Recognizing a helix-loop-helix surface on a bacterial antitoxin

The site on this antitoxin from Pseudomonadota poses a problem of mixed chemistry. Two helices and their adjoining loops present aromatic and aliphatic side chains among histidines and charged groups, so a binder must cover greasy surface without stranding polar atoms. Here a 94-residue minibinder takes on the task. All structures are computer models, and all effects on binding are predicted from them, not measured.

Target sequence: MLTFTATEAKQNFGKLTDVAMTQPVSITRQGRVILEVMTPYEKEKMIQERVREMMFSQFVAEAVEAHEHYETTGLHTTHNEMKAWINSLSTNPNNKPPVCHK

Starting binder sequence: SDAKKFREILKKNGGDLKKVLKKYLKLIDEFRDELKQKIKDEKDSPEAEQLKKELKALDFLYKAVKGLYDDEDGLKDWDEIFKQFIRMSQMMAN

Each design makes substitutions in the best binder so far, the incumbent, and is compared with it.

1. L58G and L68I alter the binder's third helix, where L58 rests against target F59 and L68 against target H79 and K83. The pair is predicted to diminish binding, and the model cannot place the variant reliably. Glycine removes a hydrophobic side chain and favors helix less, while isoleucine branches close to the backbone. Either could be responsible.

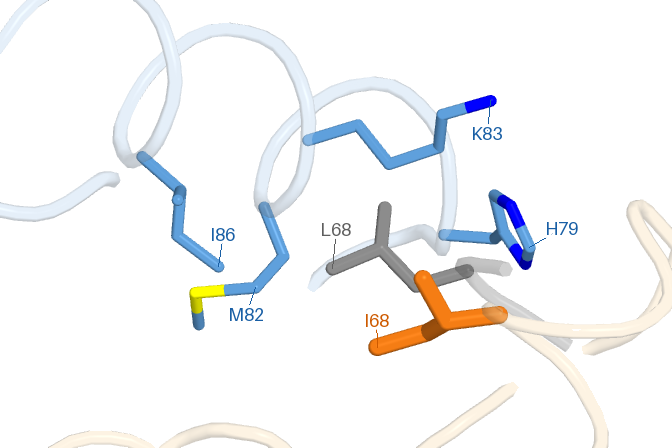
L68I near target H79, M82, K83 and I86, with the old side chain gray, the new one orange and the target's residues blue. Only one of the repeated predictions is pictured each time, with dashes for its possible hydrogen bonds; the text counts only contacts that most of the models share.

2. W78P replaces a loop tryptophan that hydrogen-bonds to the backbone of target T77 and lies against target T77, H79 and M82. Predicted affinity falls, and no dependable complex emerges. In the starting design this ring is probably the loop's main anchor, a role that proline is too small to fill.

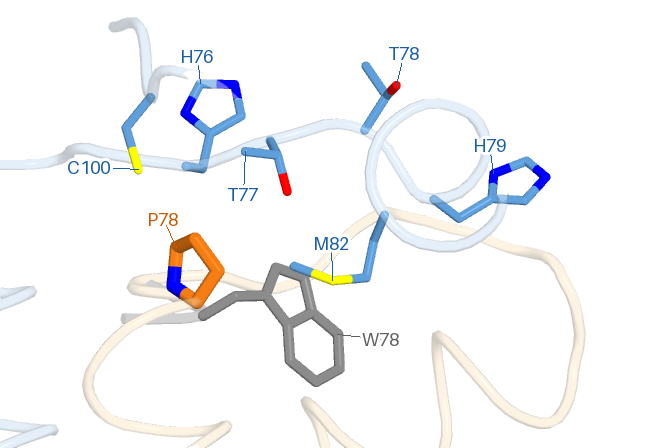
W78P beside target T77, H79 and M82.

3. L10D changes a first-helix leucine that only grazes target I86. The variant is a poorer predicted binder, with no well-defined placement. So faint a contact hardly explains this, but the leucine may support the binder's own core, where a charge would be costly.

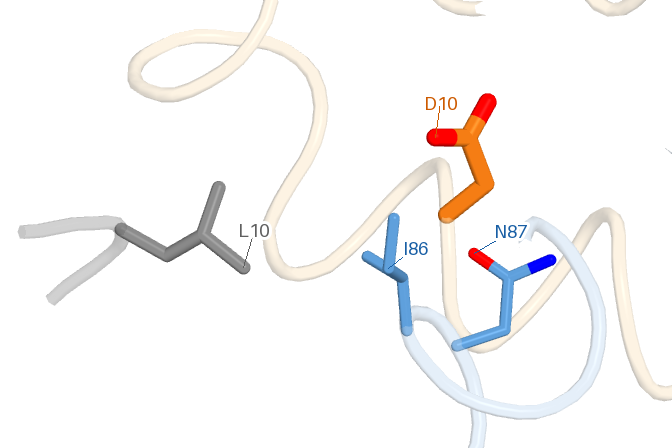
L10D, laid onto the earlier design's pose, near target I86 and N87.

4. D77F replaces a loop aspartate that hydrogen-bonds to target H69 and touches target Y70. The substitution is predicted to boost binding greatly, and this design becomes the incumbent. F77 forms a backbone-to-backbone hydrogen bond with target T77 and settles against target T78, H79 and M82. Binder W78 gives up its packing with target T77, H79 and M82, binder L75 gains a backbone pairing with target H79, and binder F6 reaches target W85. The loop appears to rearrange, burying a ring beside the methionine while satisfying its backbone polar groups.

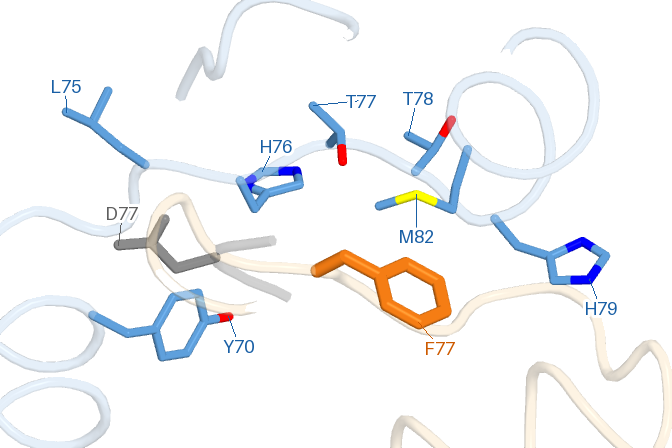
D77F among target Y70, T77, T78, H79 and M82.

5. E72D and D73A change two loop acids at the fringe of the interface: both brush target H79, and D73 also target N80. Predicted affinity is essentially unchanged, so the incumbent stays. Both new residues still skim target H79, and binder D71 loses its hydrogen bond to that histidine. These side chains probably face mostly solvent.

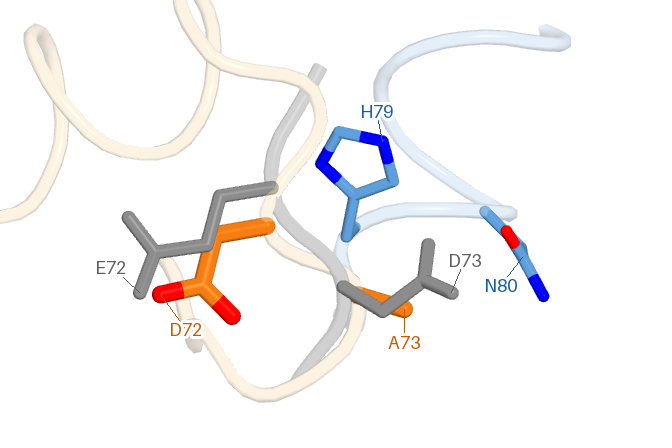
E72D and D73A near target H79 and N80.

6. K38R changes a second-helix lysine in faint contact with target F56. This is expected neither to help nor to hurt. The arginine leans on target F56 and forms a salt bridge with target E53, but the bridge between binder E34 and target R52 disappears. One exposed ion pair seems to have been traded for another.

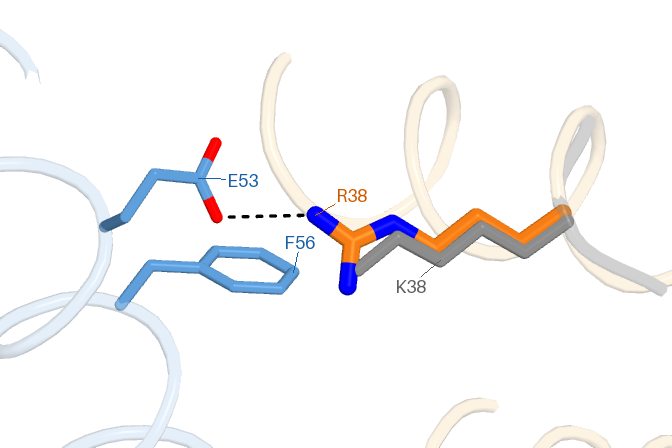
K38R with target E53 and F56.

7. E72L and F77A alter the loop, where E72 skims target H79 and F77 pairs with the backbone of target T77 while covering target T78, H79 and M82. Predicted affinity falls sharply. L72 makes a backbone hydrogen bond to target H79, but A77 keeps only a trace of contact with target T77, and binder F6 loses target W85. Given design 4, the missing ring is the likelier cause, though E72L is not tested alone.

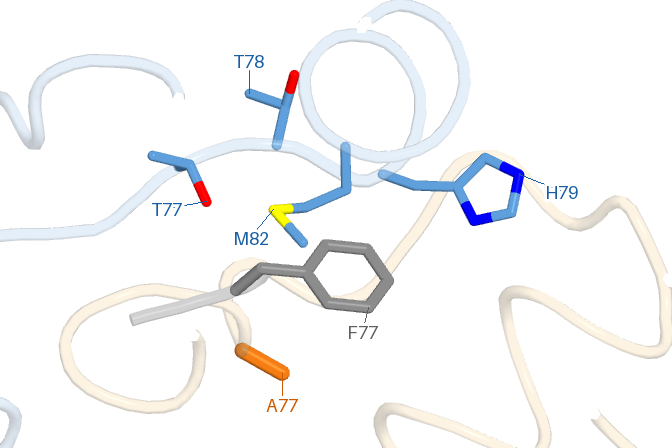
F77A near target T77, T78, H79 and M82.

8. E34K and D71G remove two acids. E34 bridges to target R52 and touches target F56, while D71 hydrogen-bonds to target H79 and bridges to target K83. The result is a comparable predicted binder and is not kept. K34 pairs with target E53 and stays against target F56, whereas G71 hardly reaches target H79. With both charges on offer nearby, the target can apparently accommodate either sign at position 34.

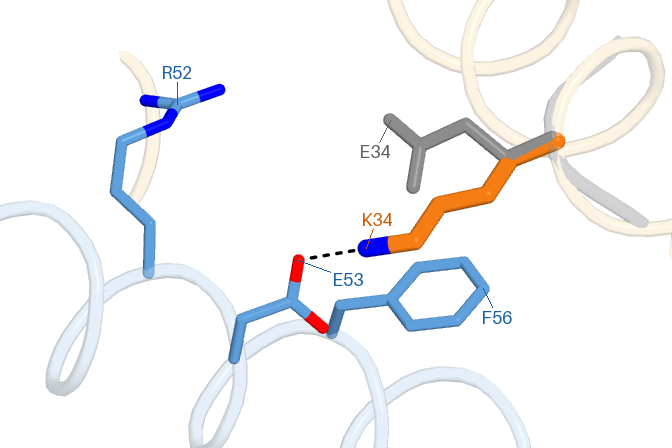
E34K with target R52, E53 and F56.

9. L17K replaces a second-helix leucine that lies against target I86. Predicted binding holds steady. The lysine keeps that contact, and binder D73 gains a hydrogen bond to target H79. Lysine's hydrocarbon stem can plausibly stand in for leucine while its charged tip stays in water.

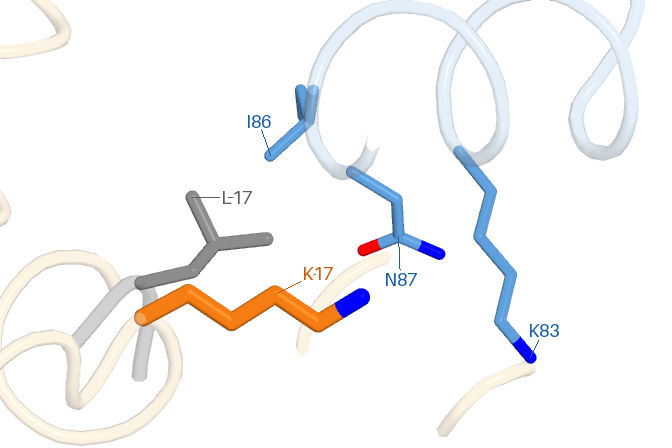
L17K near target K83, I86 and N87.

10. E34N and E72T neutralize the acid that meets target R52 and F56 and the one that brushes target H79. Little changes in predicted affinity. N34 has no salt bridge and only grazes target F56, and T72 remains peripheral. Elsewhere binder R7 gains a hydrogen bond to the backbone of target P93, while binder F6 loses target I86. The ion pair with target R52 again looks dispensable.

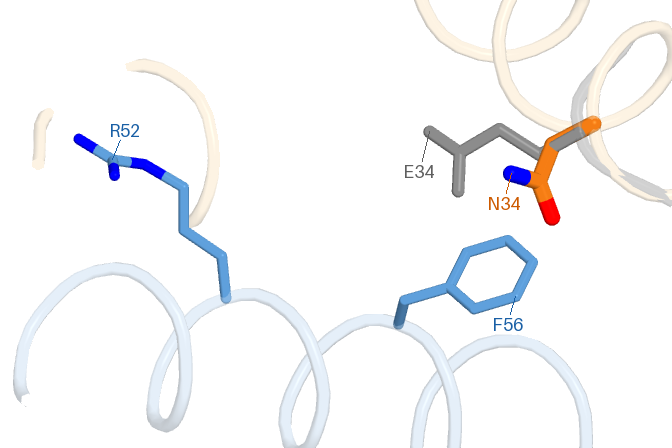
E34N near target R52 and F56.

11. F31E puts an acid in place of a second-helix ring that lies against target F56 and F59. The effect on predicted binding is negligible. E31 retains target F56, binder L35 loses it, and binder L27 and M91 gain contact with target F59 and F56, respectively. Neighboring side chains seem able to share the work of covering these rings.

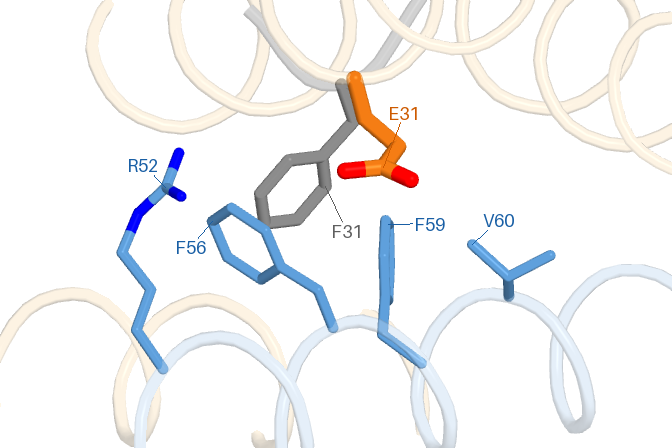
F31E near target R52, F56, F59 and V60.

12. L75T and I86S introduce two hydroxyl side chains. In the binder's loop, L75 pairs backbone to backbone with target H79; in its fourth helix, I86 has no consistent target contact. Together they are predicted to strengthen binding, and the new incumbent carries both along with D77F. T75 keeps the backbone bond and now also nestles against target H79, which binder F77 releases. S86 stays clear of the target. Threonine's taste for extended backbone may steady the pairing, but the two substitutions cannot be credited separately.

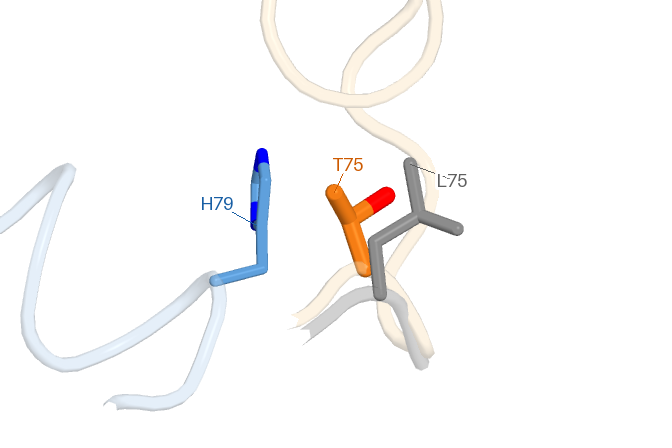
L75T beside target H79.

13. K38R and M92L change the lysine that grazes target F56 and a fourth-helix methionine with no lasting target contact. Predicted affinity stays level. As in design 6, R38 meets target E53 and F56 while the bridge from binder E34 to target R52 is lost, suggesting the same even exchange. L92 remains outside the interface.

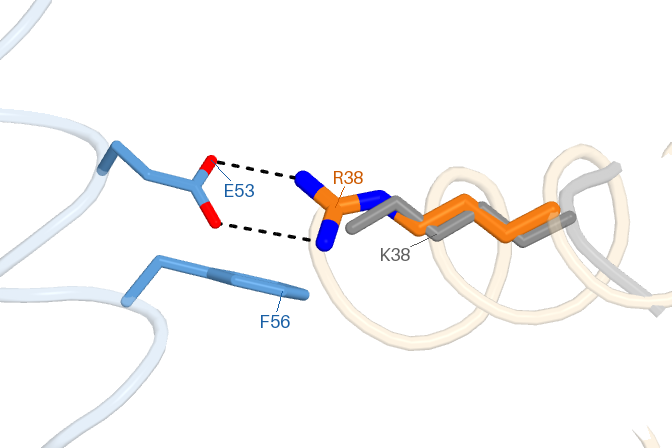
K38R beside target E53 and F56.

14. F77D and Q90E introduce two acids. F77 pairs with the backbone of target T77 and rests on target T78 and M82, while Q90 in the fourth helix touches target M55. The combination is predicted to weaken binding severely, and the model finds no trustworthy arrangement. Reversing design 4 probably removes the loop's anchor, although a charge beside target M55 may add to the loss.

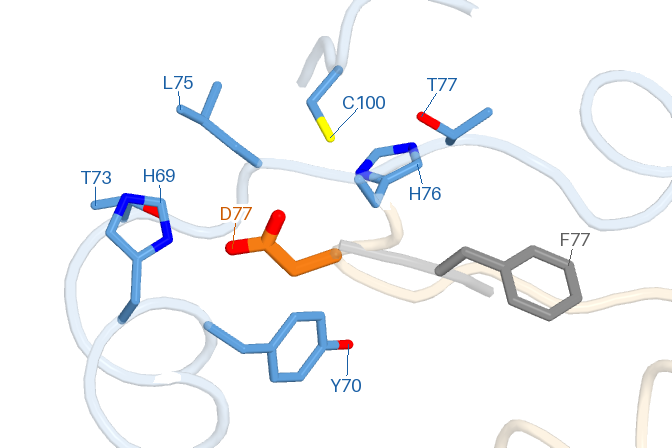
F77D near target H69, Y70, H76 and T77.

15. K76R and F82V change a loop lysine lying against target H76 and a fourth-helix ring that contacts target M82, W85 and P97. The variant is about as good a predicted binder as the incumbent, which stays. R76 keeps target H76, and V82 keeps target W85 and P97 but not M82. Binder F77 regains target H79, while binder A3 loses target P97 and binder K83 its bridge to target E62. A smaller hydrophobic group evidently suffices here.

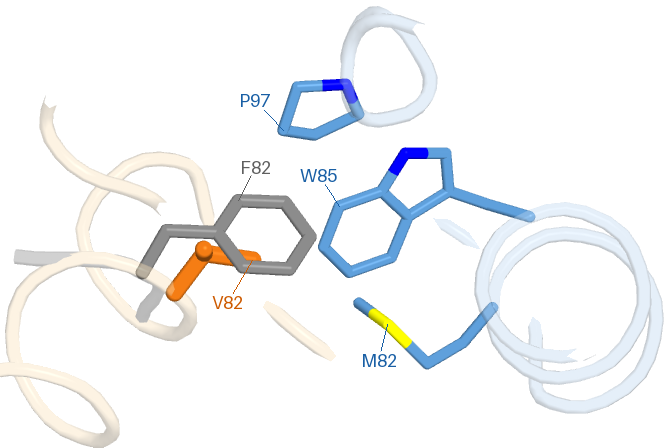
F82V with target M82, W85 and P97.

16. F31A and W78P remove two aromatic rings: F31 lies against target F56 and F59, and W78 now against target Y70. No appreciable shift in binding is predicted, and the incumbent stands. A31 still touches target F56, binder L27 again reaches target F59, and P78 lightly brushes target A66, Y70, L75 and C100. The contrast with design 2 suggests that tryptophan becomes expendable once F77 anchors the loop.

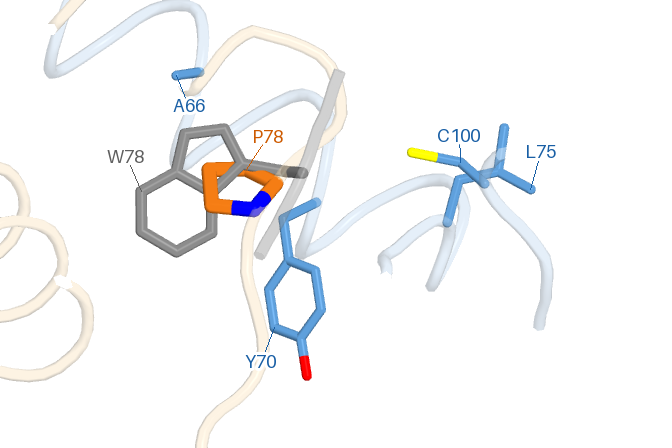
W78P near target A66, Y70, L75 and C100.

The best design overall is design 12, carrying L75T, D77F and I86S. It is a far better predicted binder than the starting design, and its interface is modelled with confidence.

Final binder sequence: SDAKKFREILKKNGGDLKKVLKKYLKLIDEFRDELKQKIKDEKDSPEAEQLKKELKALDFLYKAVKGLYDDEDGTKFWDEIFKQFSRMSQMMAN

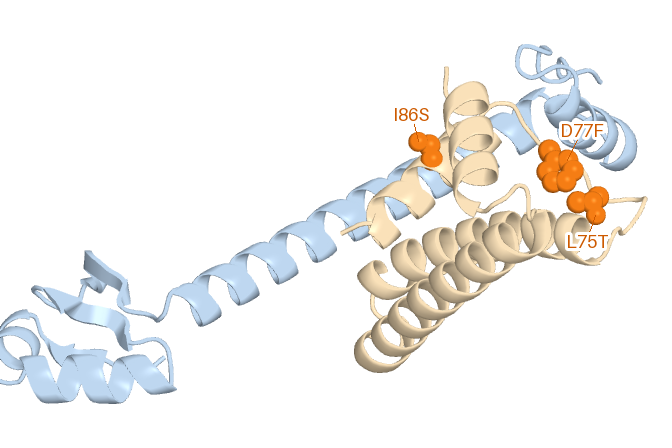
The final complex, with the target pale blue, the binder pale orange and the side chains that differ from the start as orange spheres.

Above all, the predictions favor a binder loop that pairs its backbone with target T77 and H79 and sets a large hydrophobic ring against target T78 and M82. Phenylalanine at binder position 77 does this, whereas designs with alanine or aspartate there fare much worse. Threonine at binder position 75, together with serine at 86, is favored as well.

Around this anchor, the models cover the target's helices with nonpolar side chains. Binder L58, L61, M88 and M91 meet target F59, binder F60 meets target H67 and Y70, and binder F6 meets target W85 and I86, though most of these positions are untested. Binder position 82 accepts valine as well as phenylalanine, and positions 17 and 31 tolerate even a charge. Reshuffling peripheral salt bridges or the acids at binder positions 71 to 73 brings no predicted gain. The predictions argue against an acid at binder position 10, against combining glycine at 58 with isoleucine at 68, and against leaving the loop without an aromatic anchor.